The target is a bacterial acetyltransferase, an enzyme that attaches acetyl groups to other molecules. The binding site spans several helices and their neighboring loops and strands, mixing hydrophobic side chains with polar and charged ones.

The target sequence: MQVFIKEFNELSLDELYDILSLRNEVFIVEQNCAYEDCDGKDKFCYHVYYKEGKEIIAYARILKKGLSYEEVSIGRVIIKKPYRRKRLAFELMKNAIEFIQVSLKEDSIRLSSQVYAKGLYESLGFKEVSDEYLEDNIPHIEMIYNTKI

The starting design, a 93-residue minibinder: GAEPLSREELEDMAFQLQLRVEQIRESPGARSSEPFFDAETVEAMAKALRGNLTEKERKEYAELFAYAVDLFEEKGMKKNAEQVRELLKAVRQ

This is the structural model for those sequences.
Amino acid sequence: MQVFIKEFNELSLDELYDILSLRNEVFIVEQNCAYEDCDGKDKFCYHVYYKEGKEIIAYARILKKGLSYEEVSIGRVIIKKPYRRKRLAFELMKNAIEFIQVSLKEDSIRLSSQVYAKGLYESLGFKEVSDEYLEDNIPHIEMIYNTKI
Amino acid sequence: GAEPLSREELEDMAFQLQLRVEQIRESPGARSSEPFFDAETVEAMAKALRGNLTEKERKEYAELFAYAVDLFEEKGMKKNAEQVRELLKAVRQ
Repeated sequence: MQVFIKEFNELSLDELYDILSLRNEVFIVEQNCAYEDCDGKDKFCYHVYYKEGKEIIAYARILKKGLSYEEVSIGRVIIKKPYRRKRLAFELMKNAIEFIQVSLKEDSIRLSSQVYAKGLYESLGFKEVSDEYLEDNIPHIEMIYNTKI
Repeated sequence: GAEPLSREELEDMAFQLQLRVEQIRESPGARSSEPFFDAETVEAMAKALRGNLTEKERKEYAELFAYAVDLFEEKGMKKNAEQVRELLKAVRQ
């Protein structure tokens, strides 16, 4: 299994197609719903993906500063169904965080978490930094990973 | 029978379930779909949830699974709701 991290303009046409195909499979076909997955942000992202042979089996995107938050963020995290028992989700997140810290040299990463799920993000090193707020009547909290020692 | 998951495997799969729940919330037209995990995986998770968890871990998993059940039932995703209900039962034993 190999990990790849590329900016949008570094992706080949085949790589872009395979990434969007995986997102379509997971976010639209598996959910049997209309979802506008291509939201205009992909051109301003780093694309993190795992390959098993020629197949993309896991994916996330790194959103550059100013796109969703002042800080860098991570989203669109996918593990393809046959690979969901292989501990790839935390590994994928850790690889994205390391790239942000080491290659991009960014100071922090921000995301929003449901409050009941914050422990999962805390195990990755995120810490809560906001008051709770409601989104769709579910309590949420913003969390930051600080990349500096 | 299925082998119990390690603590780390269980946490990773719970994280994946949470990601799925978040995605479904952003997809208001989401309807019935295939189960997120296969039955062998759900059995392995249930075994791990009955094992030695801290009280904090039990509360956190129970909250995560309870919300997921409610969401899947609201969306008519009966197979997913049934799977997560078994996980919820296991963590509450």

Every structure and effect described here is computed by prediction, and none is measured. Each design makes one mutation in the best binder so far, called the reference.

## Design 1: phenylalanine 36 to isoleucine

Phe36, in the loop after the binder's first helix, rests against target Arg84 and hydrogen-bonds to it through the backbone. The isoleucine form is predicted to grip the target about as tightly, so the starting design remains the reference. Ile36 keeps both interactions, which suggests that neither needs an aromatic ring.

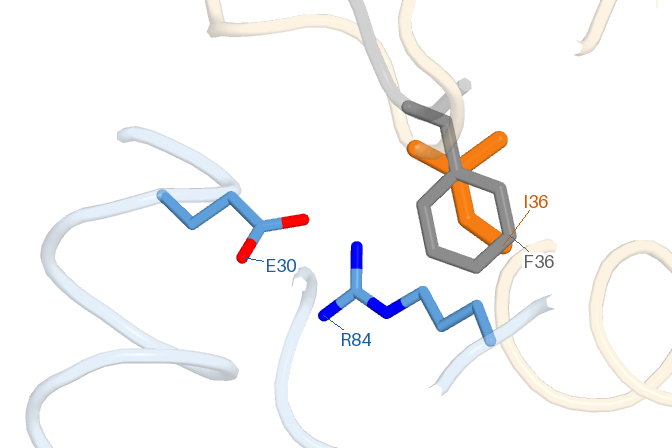
Phenylalanine 36 (gray) to isoleucine (orange), with target Glu30 and Arg84 in blue. These views use one predicted model apiece and draw its polar contacts as dashes; some don't hold up in repeat predictions, and the text doesn't count them.

## Design 2: leucine 19 to lysine

On the binder's first helix, Leu19 touches target Val77. Against the target, the lysine form is expected to perform on a par with the reference, and it is not kept. Lys19 also reaches Val77, perhaps because the hydrocarbon stretch of its side chain can stand in for leucine.

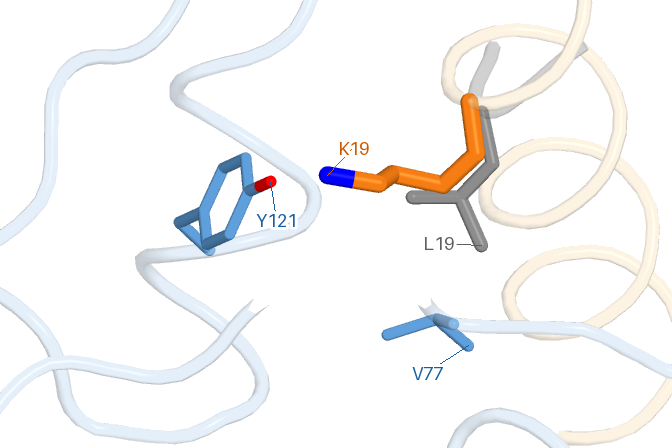
Leucine 19 to lysine, with target Val77 and Tyr121.

## Design 3: glutamine 18 to phenylalanine

Next door, binder Gln18 hydrogen-bonds to target Gln114 and lies against Ala117 and Leu120. Relative to the reference, phenylalanine makes the predicted interaction stronger, and this design becomes the new reference.

Phe18 gives up the hydrogen bond and settles among target Gln114, Tyr116, Ala117 and Tyr121. A large nonpolar ring probably suits this tyrosine-lined patch better than an amide does. The binder's third helix also gains a salt bridge from Lys56 to target Glu122 and a hydrogen bond from Glu60 to the backbone of target Gly119.

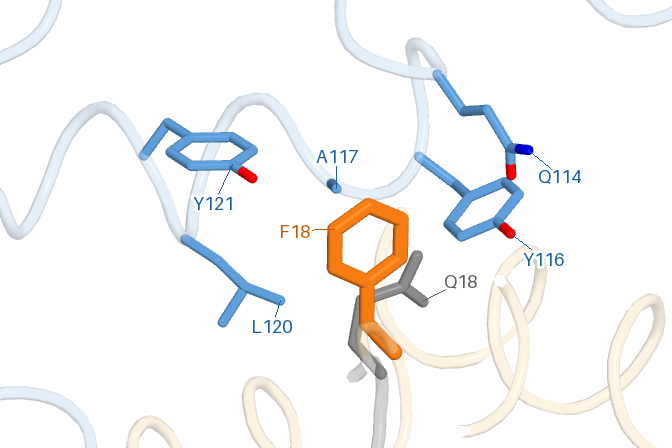
Glutamine 18 to phenylalanine, with target Gln114, Tyr116, Ala117, Leu120 and Tyr121.

## Design 4: glutamine 23 to arginine

Farther along the binder's first helix, Gln23 touches target Phe27. The arginine variant is predicted to leave the binder better able to bind, so the reference now carries both Phe18 and Arg23.

Arg23 still meets Phe27, and it also lies against target Tyr35 and Arg76, hydrogen-bonds to Tyr35 and forms a salt bridge with target Asp37. The longer reach and charge pairing apparently outweigh any repulsion from the positive Arg76.

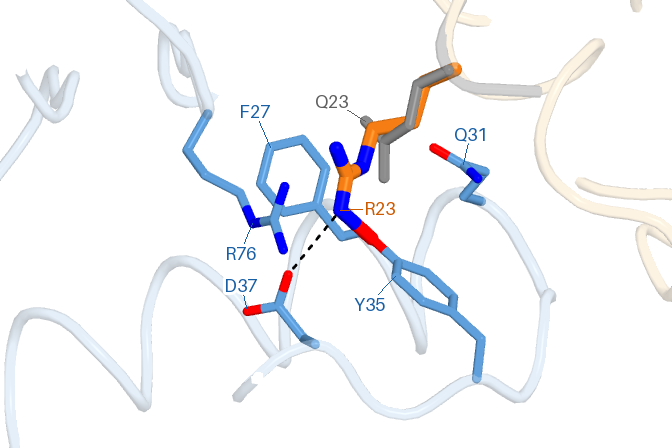
Glutamine 23 to arginine, with target Phe27, Gln31, Tyr35, Asp37 and Arg76.

## Design 5: phenylalanine 18 to methionine

In the current reference, binder Phe18 contacts target Gln114, Tyr116, Ala117, Leu120 and Tyr121. The methionine variant is expected to bind less strongly, and phenylalanine stays. Met18 retains only Ala117 and Tyr121. Being hydrophobic seems insufficient here, since a slim, flexible chain covers less of the patch than a ring.

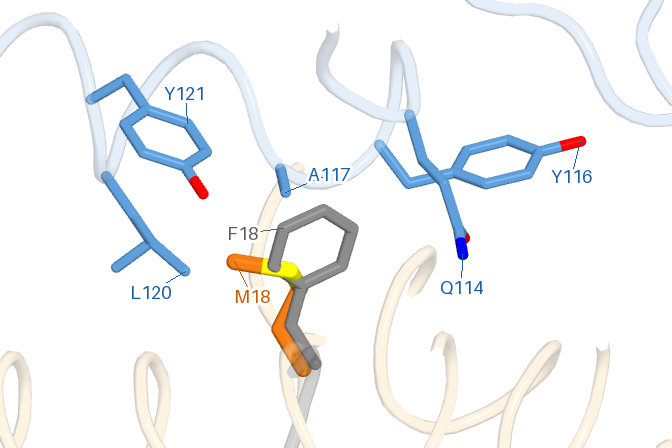
Phenylalanine 18 to methionine, with target Gln114, Tyr116, Ala117, Leu120 and Tyr121.

## Design 6: methionine 13 to glutamate

Met13, on the binder's first helix, lies against target Arg84 and Arg85. The glutamate form is predicted to grip the target far less tightly and is dropped.

Glu13 touches Arg85 and hydrogen-bonds to its backbone, but loses Arg84, as does binder Phe37. Although an acid beside arginines looks attractive, their long stems also offer nonpolar surface, which methionine may cover better.

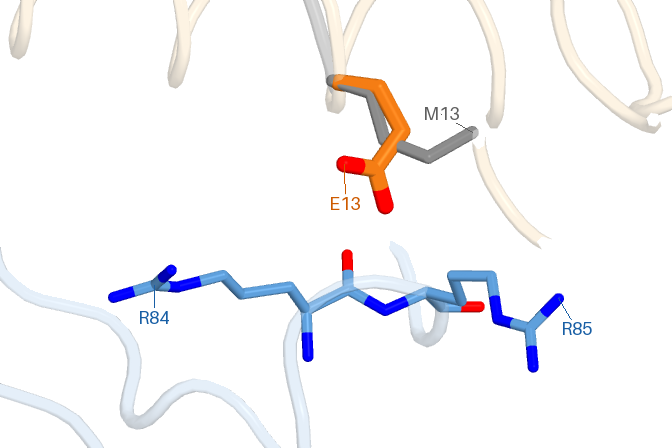
Methionine 13 to glutamate, with target Arg84 and Arg85.

## Design 7: glutamate 60 to glutamine

From the binder's third helix, Glu60 hydrogen-bonds to the backbone of target Gly119. In the prediction, the glutamine form performs on a par with the reference, which stays unchanged. Gln60 loses the bond and only grazes target Tyr116, Gly119 and Glu122, so that bond probably contributes little.

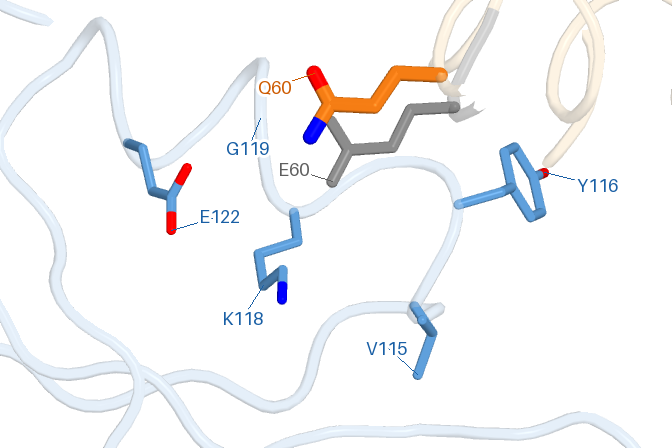
Glutamate 60 to glutamine, with target Val115, Tyr116, Lys118, Gly119 and Glu122.

## Design 8: isoleucine 24 to glycine

Near the end of the binder's first helix, Ile24 leans on target Gln31. Relative to the reference, glycine makes the computed interaction far weaker, so isoleucine stays.

Gly24 hardly reaches Gln31, and binder Glu22 loses a hydrogen bond to target Gln114. Removing the side chain costs packing, and glycine's flexibility may also loosen the helix.

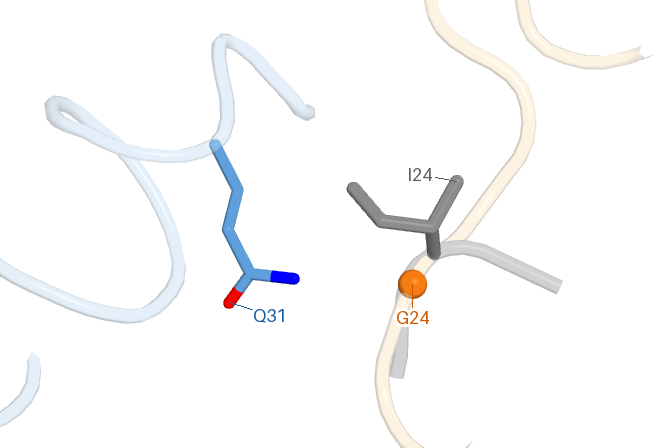
Isoleucine 24 to glycine, with target Gln31.

## Design 9: alanine 14 to leucine

Ala14, on the binder's first helix, just brushes target Leu120. The leucine variant is predicted to leave the binder about as able to bind, and it is not carried forward. Leu14 makes fuller contact with Leu120, but binder Phe18 and Tyr67 both lose target Tyr116. The gains and losses may simply cancel.

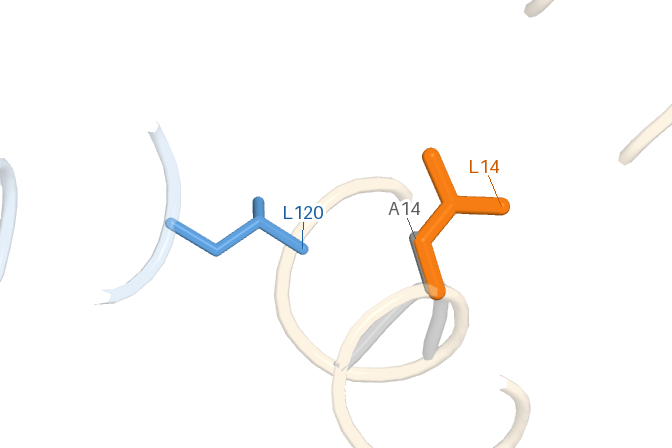
Alanine 14 to leucine, with target Leu120.

## Design 10: serine 32 to asparagine

The binder's loop residue Ser32 uses its backbone to hydrogen-bond to target Asn32. The predicted effect of asparagine is roughly a wash, and the reference stands. The same bond survives, which makes sense for an interaction that does not use the binder's side chain.

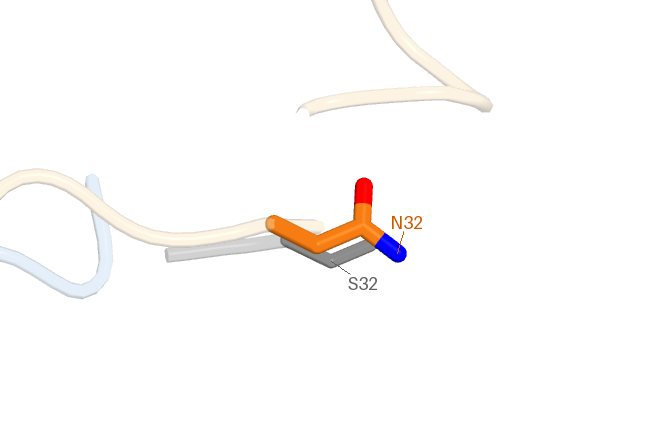
Serine 32 to asparagine, with no target residue near enough to be drawn.

## Design 11: glutamine 16 to tryptophan

Midway along the binder's first helix, Gln16 fits among target Ile79, Arg84 and Ala89 and hydrogen-bonds to the Arg84 backbone. The tryptophan variant is expected to bind far less strongly and is set aside.

Trp16 still touches Ile79 and Arg84, but loses Ala89 and the hydrogen bond. The salt bridge from binder Arg20 to target Glu30 disappears too. This spot seems to need a slender polar group that a bulky ring cannot mimic.

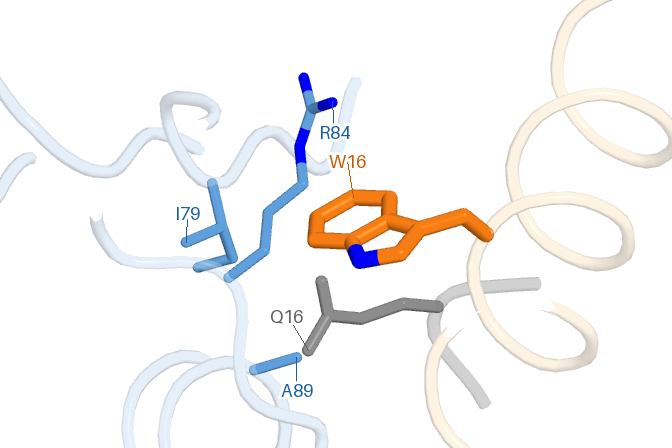
Glutamine 16 to tryptophan, with target Ile79, Arg84 and Ala89.

## Design 12: leucine 64 to valine

Leu64, on the binder's third helix, sits against target Tyr116. The valine form is modeled to grip the target much less tightly, so leucine stays.

Val64 keeps Tyr116 and adds target Ala117, so its own contacts do not explain the drop. Elsewhere, binder Phe15 loses target Leu124 and binder Glu22 loses its bond to target Gln114, hinting that the shorter side chain shifts how the binder sits.

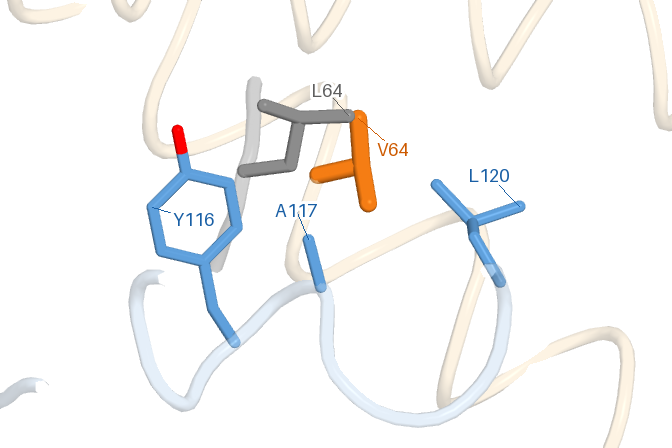
Leucine 64 to valine, with target Tyr116, Ala117 and Leu120.

## Design 13: proline 35 to leucine

In the binder's loop, the backbone of Pro35 hydrogen-bonds to target Lys81. The leucine form is predicted to perform worse than the reference and is not kept. Leu35 preserves the bond, but binder Arg31 and Ser32 lose theirs to target Asn32 as nearby contacts rearrange. Proline's rigidity may help hold the loop in shape.

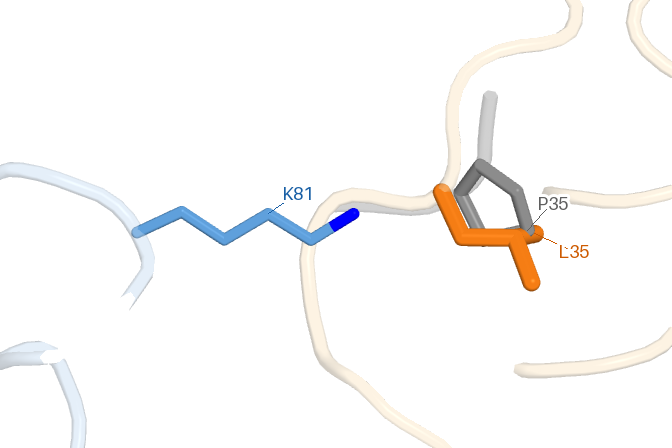
Proline 35 to leucine, with target Lys81.

## Design 14: leucine 64 to arginine

This mutation returns to binder Leu64 and its contact with target Tyr116. Relative to the reference, arginine makes the predicted interaction far weaker, and it is dropped.

Arg64 touches target Tyr116 and Leu120 and hydrogen-bonds to the Tyr116 backbone, while binder Phe18 loses target Tyr116 and Ala117. Together with the valine result, this suggests that leucine's size and shape let the surrounding interface fit.

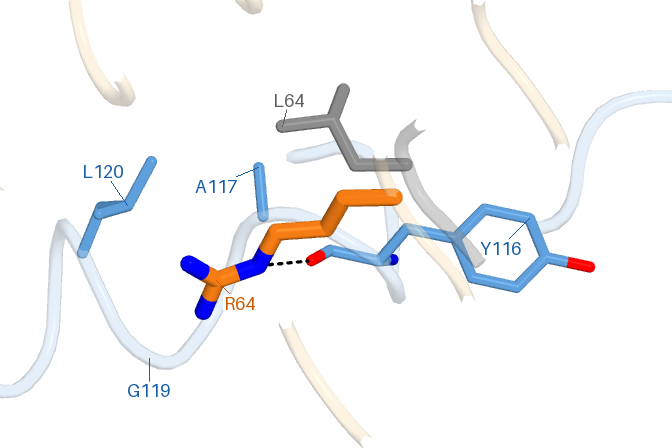
Leucine 64 to arginine, with target Tyr116, Ala117, Gly119 and Leu120.

## Design 15: arginine 31 to asparagine

Binder Arg31, in the loop, shares a backbone-to-backbone hydrogen bond with target Asn32. The asparagine variant is expected to leave the binder about as able to bind, and the reference is unchanged. Asn31 also hydrogen-bonds to Asn32, while binder Ser32 switches to target Glu30 and Gln31. The loop seems to trade one set of bonds for a comparable one.

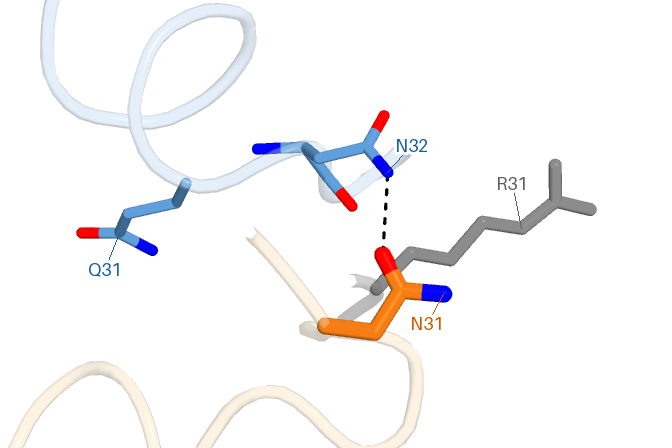
Arginine 31 to asparagine, with target Gln31 and Asn32.

## Design 16: glutamate 22 to methionine

Glu22, on the binder's first helix, rests on target Gln114 and hydrogen-bonds to it. The methionine variant is predicted to bind far less strongly, so glutamate stays. Met22 keeps the contact without the bond, and binder Arg20 loses target Gln31. A polar partner probably suits the Gln114 amide better, though the wider shifts may also matter.

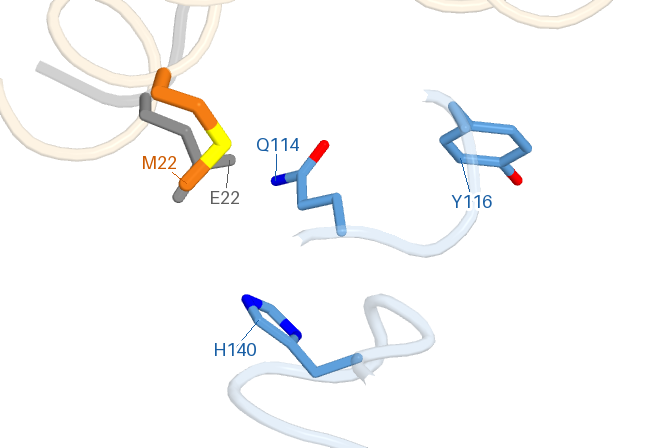
Glutamate 22 to methionine, with target Gln114, Tyr116 and His140.

## Design 17: phenylalanine 18 to asparagine

Binder Phe18 spans the target patch formed by Gln114, Tyr116, Ala117, Leu120 and Tyr121. The predicted effect of asparagine is an impairment, and phenylalanine is retained. Asn18 reaches only Ala117. Like glutamine and methionine, it probably lacks the broad nonpolar face that suits this patch.

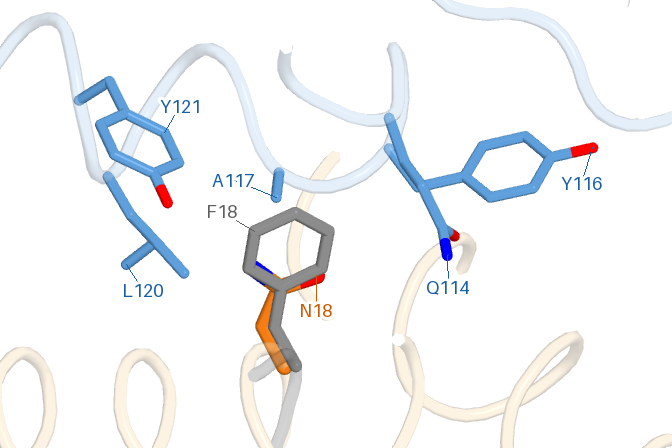
Phenylalanine 18 to asparagine, with target Gln114, Tyr116, Ala117, Leu120 and Tyr121.

## What this target wants

The best binder overall is design 4, which combines glutamine 18 to phenylalanine with glutamine 23 to arginine. It is predicted to bind far better than the starting design, and its interface is modeled with confidence.

Its sequence: GAEPLSREELEDMAFQLFLRVERIRESPGARSSEPFFDAETVEAMAKALRGNLTEKERKEYAELFAYAVDLFEEKGMKKNAEQVRELLKAVRQ

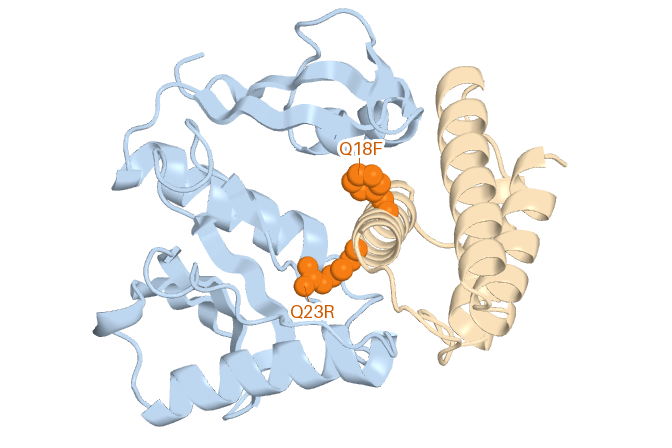
The whole final complex, with the target in pale blue, the binder in pale orange and the changed side chains, Phe18 and Arg23, as orange spheres.

The predictions favor a binder whose first helix carries most of the interface. They favor an aromatic ring at position 18, against target Tyr116 and Tyr121, and a long positive side chain at 23, reaching target Tyr35 and Asp37. On the same helix, they prefer nonpolar packing from Met13 and Ile24, and hydrogen bonding from Gln16 and Glu22. Binder Asp12 and Phe15 also engage the target around Phe90, though no design tests them.

Beyond that helix, the predictions favor leucine at binder position 64 and proline at 35. Positions 14, 19, 31, 32, 36 and 60 each tolerate the one substitution tried, without a clear gain.

The changes to avoid are losing the ring at 18, placing an acid at 13, glycine at 24 or leucine at 35, swapping the polar residues at 16 or 22 for hydrophobic ones, and using valine or arginine at 64. Several of these add a contact and still weaken predicted binding, so a mutation is best judged by its effect on the whole interface.